# Editing a minibinder against a four-helix bundle copper-binding protein

The target, a four-helix bundle copper-binding protein from Bacteroidota: MNREACIEACLACVKTCEACVTNCVTKSGHEMDRTKCIQLCRDCAEVCTTCARLCARDSDFALDMCRMCAEVCKACAEECEKHATHGDEVCARCAEACQYCAEVCENMAVAA

The starting 70-residue minibinder: NEEARRLLEEEDEVLEEIKEKVRSEFDPKRAMKIVRKGYRAYLKLKVAGVPEHERLERVIDEFVEWIKNQ

Predicted structure:
């Protein structure tokens, strides 16, 4: 069980999700609706922050949190990918970080 | 160790792929796939504690800036 990998993946996800929120807000006047991307990125950042903290303190609830984190990260990655395929590099990085984080978190939850 | 060595080799492959794609063709969807591939490699290096991840991040940033000017 490698909690360090989970912590680092979650922190990278927080960073890219917060950057993605700013990116989506800044692109006002864009025809694509970014409301869902903003909402999911904000939710994902919250969940990943909590997940990293529980993993770091070796909490009895860390694995349950990893399961929820993986699900939120998958949803966020899917939404960010819609914008990434249209050339949005901030969303591309966020989609990848969220996808990687979901994989790491699921691997931890399954191994338990 | 052997895993760290593999991650460093993966970094070099990503760098060469970026150079080739910049030279051969420009397509926003393909450019984003390169960005994602590079970022995945960066994350793996960072998680493994390999300091060379910082160099890969800078190369990705430079590629992104180049994309913006295309």
């Amino acid at each position: 069980m490698n909690r360090e990998a989970c912590i680092e993946a979650c922190l990278a996800c927080v960073k890219t999700c917060e950057a993605c929120v700013t990116n989506c807000v800044t692109k006002s006047g864009h025809e694509m609706d970014r409301t869902k991307c903003i909402q999911l990125c904000r939710d994902c950042a919250e969940v990943c922050t909590t997940c990293a903290r529980l993993c770091a303190r070796d909490s009895d609830f860390a694995l349950d949190m990893c399961r929820m984190c993986a699900e939120v990260c998958k949803a966020c990655a899917e939404e960010c990918e819609k914008h990434a395929t249209h050339g949005d590099e901030v969303c591309a990085r966020c989609a990848e970080a969220c996808q990687y984080c979901a994989e790491v978190c699921e691997n931890m939850a399954v191994a338990a | 160790n052997e895993e760290a060595r593999r991650l460093l080799e993966e970094e070099d492959e990503v760098l060469e792929e970026i150079k080739e794609k910049v030279r051969s063709e420009f397509d926003p969807k393909r450019a984003m796939k390169i960005v994602r591939k590079g970022y995945r490699a960066y994350l793996k290096l960072k998680v493994a504690g390999v300091p060379e991840h910082e160099r890969l991040e800078r190369v990705i940033d430079e590629f992104v800036e180049w994309i913006k000017n295309q």

The mostly helical site on the target combined small residues (Ala5, Ala12, Thr16, Ala97) with Tyr100, Arg93 and several acids (Glu81, Glu89, Glu96, Glu103). The binder met it with helix 2, supported by helix 3. Nothing was measured in a laboratory: every structure and outcome came from computational prediction.

Each mutant was compared with the reference, the best design up to that point. Edited residues always belonged to the binder, and the residues they touched to the target.

## Helix 2 and its surroundings

The first mutant had tyrosine in place of Lys29, which had touched target Thr85, and tryptophan in place of Tyr39, which had rested against Thr16 and Arg93. Predicted affinity rose, and the mutant became the reference. Tyr29 made no lasting contact, while Trp39 kept both partners and added Glu96. The broader ring plausibly helped, although neither edit was tested alone.

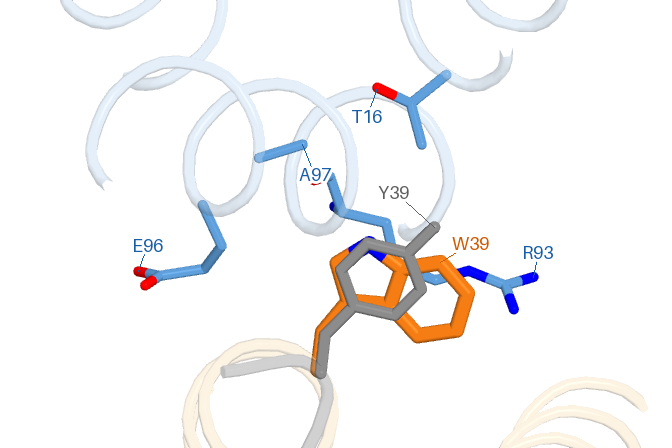
Tryptophan (orange) in place of Tyr39 (gray), with target Thr16, Arg93, Glu96 and Ala97 (blue). Dashes in these pictures mark polar contacts in a single prediction; a bond that most other predictions lack is treated as absent in the text.

Next came lysine in place of Met32, which had touched Gly87, Glu89 and Ala92, and methionine in place of Arg36, which had formed salt bridges with Glu81 and Glu96. This mutant ranked far lower. The model could not place it reliably, perhaps because neutral methionine could not replace those bridges.

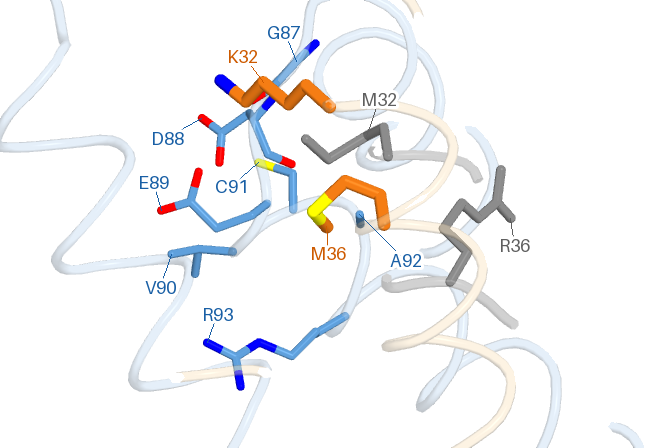
Lysine and methionine in place of Met32 and Arg36, overlaid on the reference pose near target Glu89 and Ala92.

Glutamate in place of Trp39 removed the ring beside Thr16, Arg93 and Glu96, while tyrosine in place of Val47 enlarged a residue nestled among Ala5, Glu8, Ala9 and Tyr100. The calculation strongly disfavored the pair and gave no dependable pose. Repulsion from target Glu96 or crowding around the tyrosine could have been responsible.

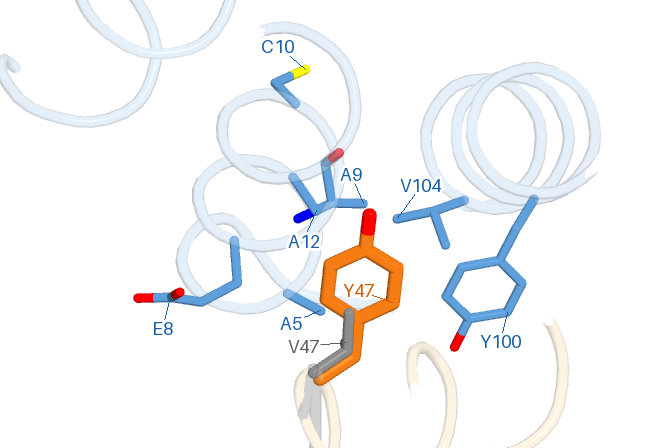
Tyrosine in place of Val47, overlaid on the reference pose near target Ala5, Glu8, Ala9 and Tyr100.

Another mutant carried methionine in place of Arg40, which had paired with Glu96 and Glu103, and phenylalanine in place of Ile60, which had only grazed Arg93. Predicted affinity fell sharply. The binder's placement became uncertain, possibly through lost charge pairing or added bulk.

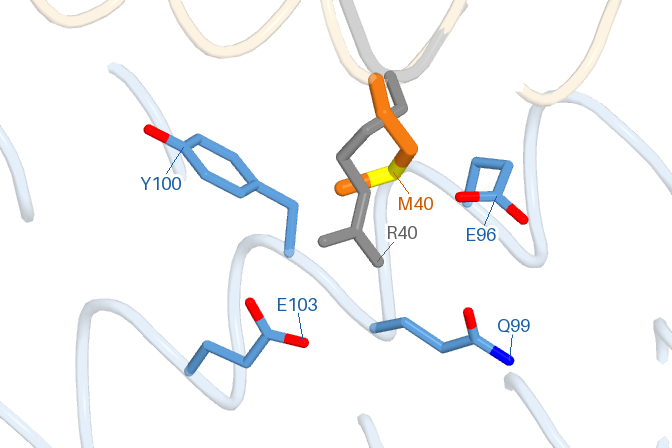
Methionine in place of Arg40, overlaid on the reference pose near target Glu96, Tyr100 and Glu103.

## The middle of the interface

Phenylalanine in place of Leu43, which had lain against Ala97 and Tyr100, came with alanine in place of His53, which had no regular partner. The predicted effect was strongly positive, and both edits entered the reference. Phe43 touched target Ala12, Thr16, Arg93, Glu96 and Ala97, suggesting that its ring filled the space above the small side chains, though a contribution from Ala53 could not be excluded.

Nearby, binder Lys46 reached target Ala12, Arg36 added packing against Glu81, and Glu57 switched its salt bridge from Lys15 to Arg93. Binder Trp39 lost Thr16, and Arg40 lost its bridge to Glu96.

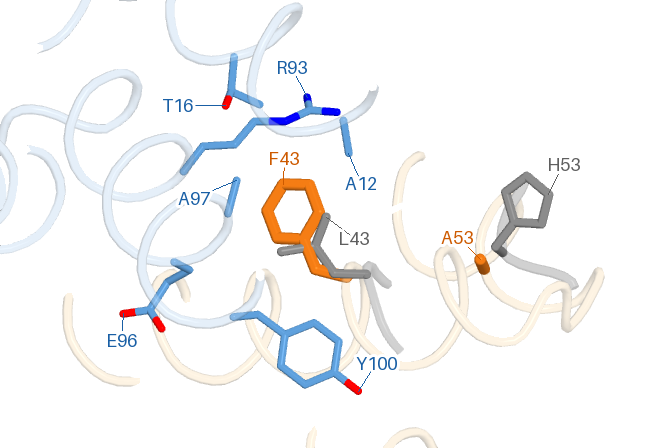
Phenylalanine and alanine in place of Leu43 and His53, with target Ala12, Thr16 and Ala97.

The next edits were histidine in place of Arg36, the partner of Glu81 and Glu96, and tyrosine in place of Trp39, which had leaned on Arg93 and Glu96. By the model, this mutant was much less likely to bind, and no reliable pose emerged. Since the starting design had accommodated Tyr39, suspicion fell mainly on the short, largely uncharged histidine.

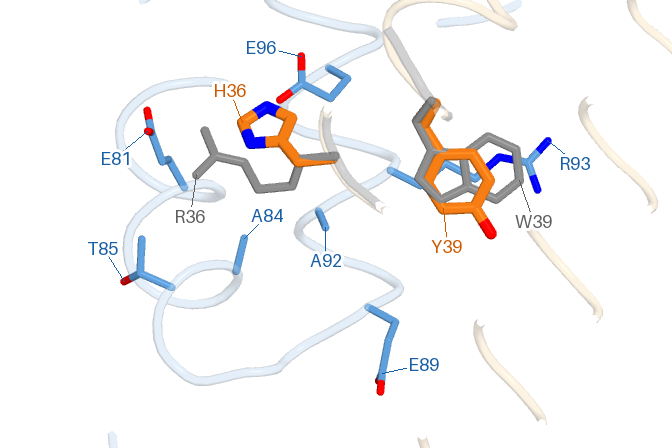
Histidine and tyrosine in place of Arg36 and Trp39, overlaid on the reference pose near target Glu81, Arg93 and Glu96.

## Around target Tyr100

Alanine in place of Lys44 and isoleucine in place of Val47 altered two residues touching Tyr100. The mutant ranked far lower. It adopted a different pose, with Ile47 against target Thr22 and Ala44 just brushing it. The original fit may have needed lysine's long chain, valine's compactness, or both.

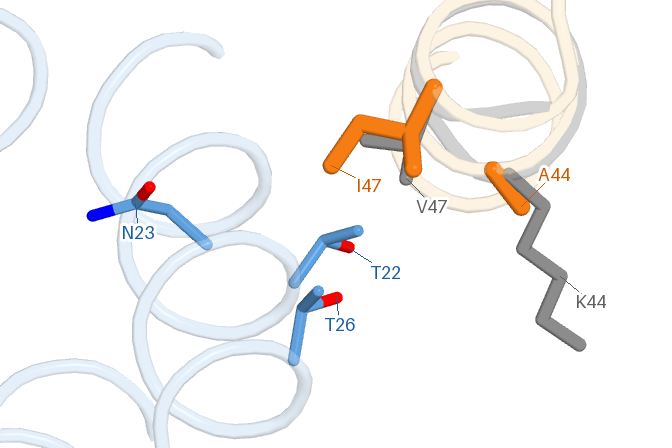
Alanine and isoleucine in place of Lys44 and Val47, with the reference overlaid on the mutant's pose near target Thr22.

Lysine in place of Arg40, which had touched Tyr100 and bridged to Glu103, was paired with histidine in place of Glu57, the partner of Arg93. Predicted affinity fell. Lys40 only grazed Glu96, His57 had no stable contact, and binder Lys46 left Ala12. Losing both salt bridges was the likely cost.

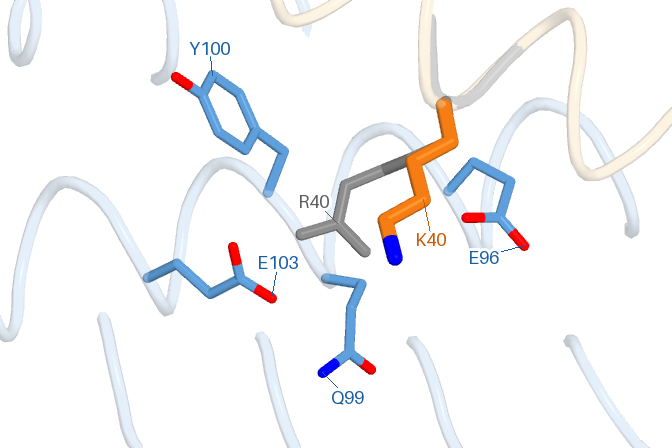
Lysine in place of Arg40, with target Glu96, Tyr100 and Glu103.

Isoleucine in place of Phe43 removed the ring spanning Ala12, Thr16 and Ala97, while leucine in place of Val64 changed a contact with Glu89. The predicted effect was strongly negative. Leu64 still touched Glu89, but Ile43 reached only Ala97 and Tyr100, pointing to reduced coverage as the cause, even though binder Arg40 regained Glu96.

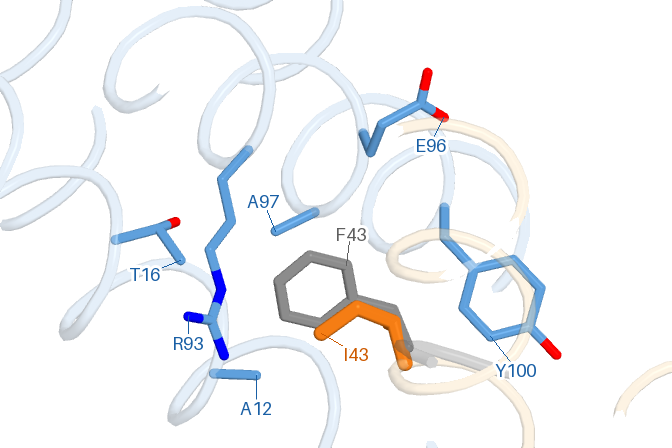
Isoleucine in place of Phe43, with target Ala12, Thr16, Ala97 and Tyr100.

Leucine in place of the same Phe43 came with histidine in place of Lys21, a helix 1 residue without steady contacts. This mutant ranked lower. Leu43 touched Glu96, Ala97 and Tyr100 but missed Ala12, Thr16 and Arg93, again suggesting that an aliphatic chain lacked the ring's reach.

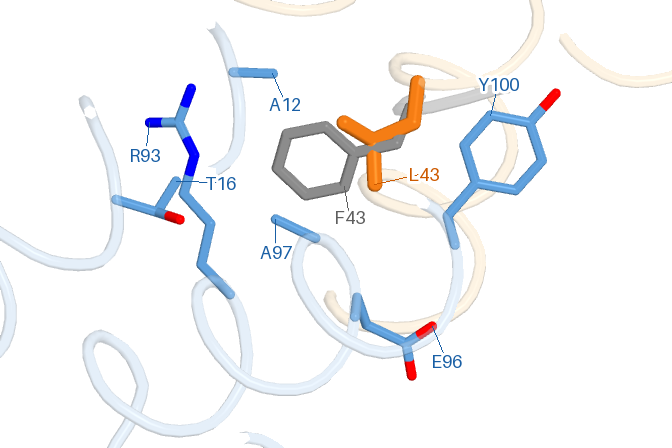
Leucine in place of Phe43, with target Ala12, Thr16, Ala97 and Tyr100.

Leucine in place of Phe43 then appeared with alanine in place of Val47, which had touched Ala5, Glu8, Ala9 and Tyr100. Predicted affinity fell steeply. Leu43 behaved as before, and Ala47 kept only Ala5 and Tyr100. The larger drop suggested that trimming valine carried its own cost.

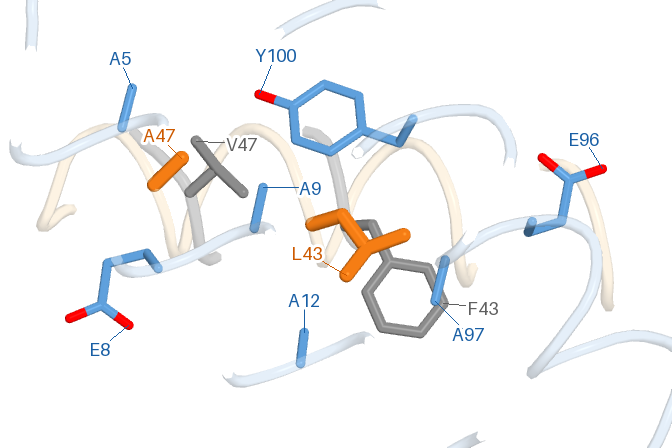
Leucine and alanine in place of Phe43 and Val47, with target Ala5, Ala97 and Tyr100.

Tyrosine in place of Lys44 and aspartate in place of Val47 again changed the pair against Tyr100. The calculation strongly disfavored them. The binder shifted, with Asp47 hydrogen-bonding to target Thr26 and Tyr44 skimming Thr22. An acid was probably ill suited to valine's largely nonpolar niche beside target Glu8.

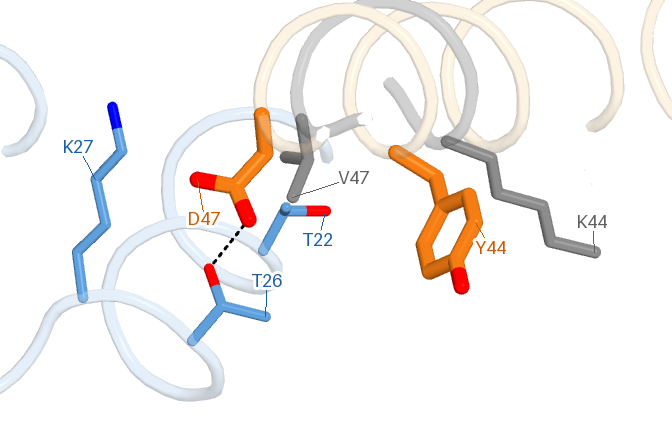
Tyrosine and aspartate in place of Lys44 and Val47, with the reference overlaid on the mutant's pose near target Thr22 and Thr26.

## The target's glutamates and their neighbors

Lysine in place of Arg40 recurred with phenylalanine in place of Glu57, changing the partners of Glu103 and Arg93. By the model, the mutant was less likely to bind. Lys40 again barely reached Glu96, and Phe57 found no steady partner. Lysine seemed unable to mimic arginine's longer, flat-tipped side chain, though its effect was never isolated.

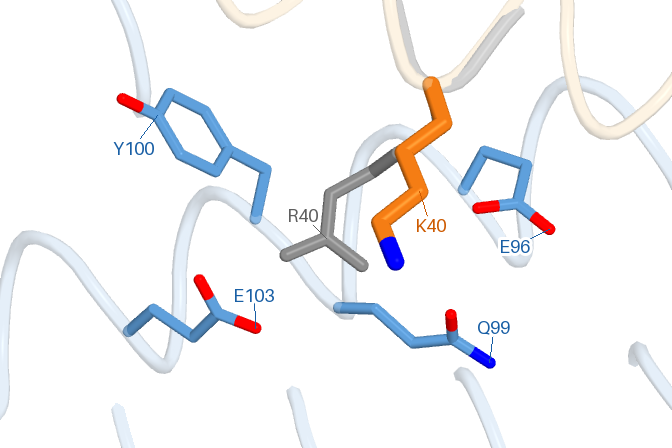
Lysine in place of Arg40, with target Glu96, Gln99, Tyr100 and Glu103.

Glutamate in place of Arg40 reversed the charge facing Glu103, while glutamine in place of Lys68 altered a marginal contact with Glu89. The mutant ranked far lower and could not be positioned with confidence. Repulsion from target Glu96 and Glu103 was a likely reason.

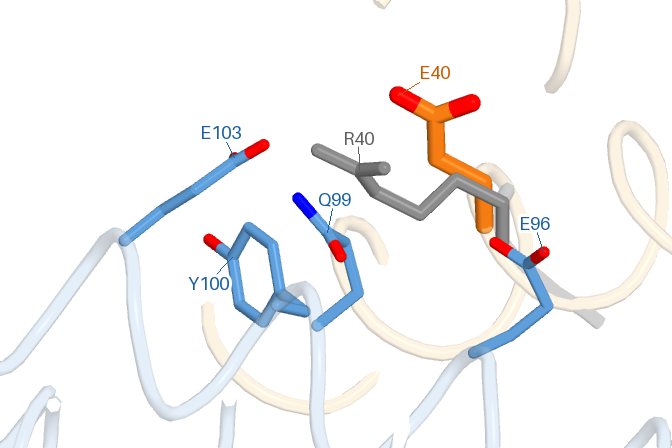
Glutamate in place of Arg40, overlaid on the reference pose near target Glu96 and Glu103.

Glutamate in place of Arg36 and tyrosine in place of Arg40 replaced the partners of Glu81, Glu96 and Glu103. The predicted effect was large and negative. Glu36 sat close to the like charges of target Glu81 and Glu96. Tyr40 packed broadly and hydrogen-bonded to Glu103, and binder Lys33 bridged to Glu81, but these gains apparently could not offset the repulsion and lost bridges.

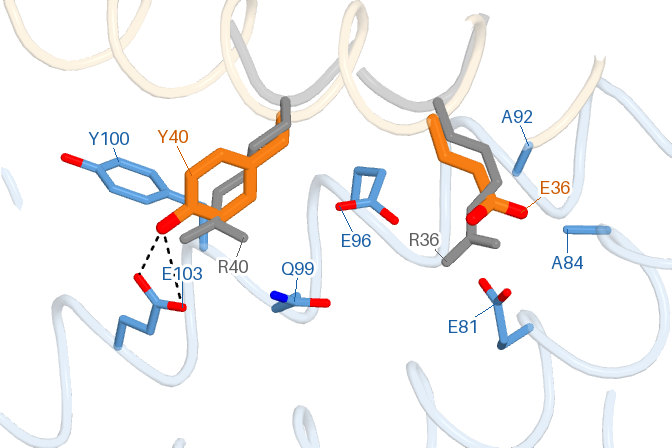
Glutamate and tyrosine in place of Arg36 and Arg40, with target Glu81, Glu96 and Glu103.

Lysine in place of Arg40, the partner of Glu103, was combined with serine in place of Phe43, which had covered Ala12, Thr16 and Ala97. Predicted affinity fell greatly, and no trustworthy pose remained. Small, polar serine presumably left the ring's space unfilled, compounding the loss of arginine.

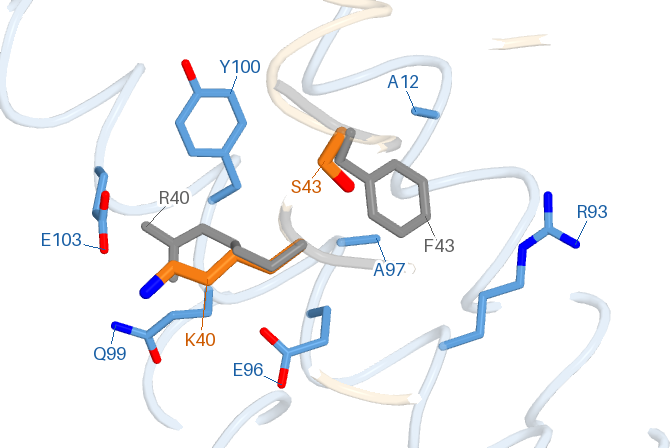
Lysine and serine in place of Arg40 and Phe43, overlaid on the reference pose near target Ala12, Ala97 and Glu103.

Phenylalanine in place of Lys44 and isoleucine in place of Val47 added bulk where both had touched Tyr100. The calculation strongly disfavored this mutant. With its placement uncertain, no contacts explained the result, although crowding was possible.

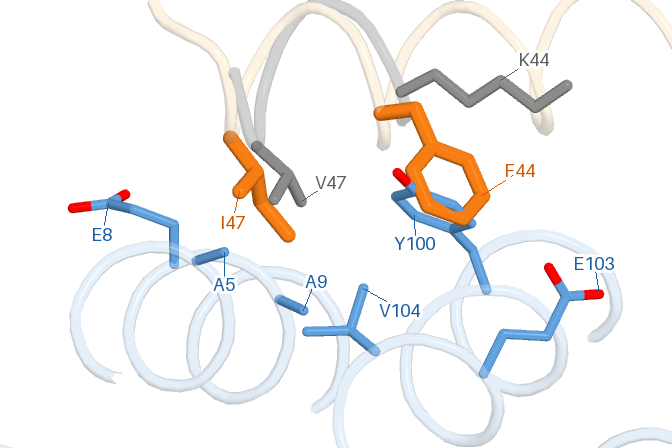
Phenylalanine and isoleucine in place of Lys44 and Val47, overlaid on the reference pose near target Ala5, Ala9 and Tyr100.

## The whole interface

The best design carried Tyr29, Trp39, Phe43 and Ala53. It ranked far higher than the start, and its interface was predicted with confidence.

Its sequence: NEEARRLLEEEDEVLEEIKEKVRSEFDPYRAMKIVRKGWRAYFKLKVAGVPEAERLERVIDEFVEWIKNQ

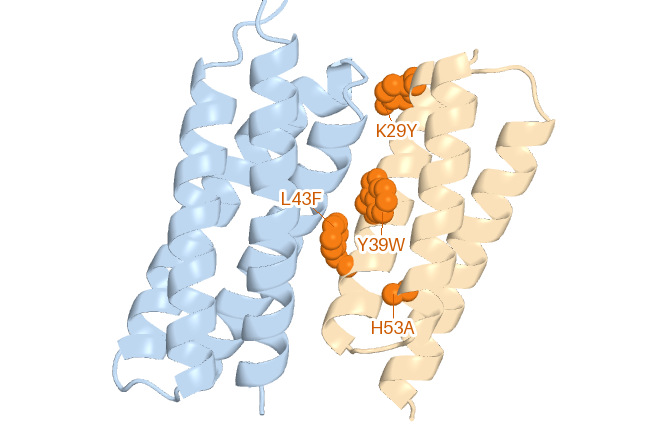
The final complex, with the target pale blue, the binder pale orange and side chains differing from the start as orange spheres.

Against this target, the predictions favored a binder whose helix 2 offered an aromatic center: Trp39 against target Arg93 and Glu96, and Phe43 across Ala12, Thr16 and Ala97. They favored arginines at binder positions 36 and 40 for target Glu81, Glu96 and Glu103, a long Lys44 beside Tyr100, and a compact, nonpolar Val47 by Ala5 and Ala9. In support, binder Glu57 paired with Arg93, Lys46 touched Ala12, and Met32 and Val64 rested on Glu89.

The predictions disfavored acids facing the target's glutamates, replacements for either arginine (even lysine at 40), smaller side chains at 43, and changes of size or polarity at 47. Because edits always came in pairs, each single-position preference remained an inference.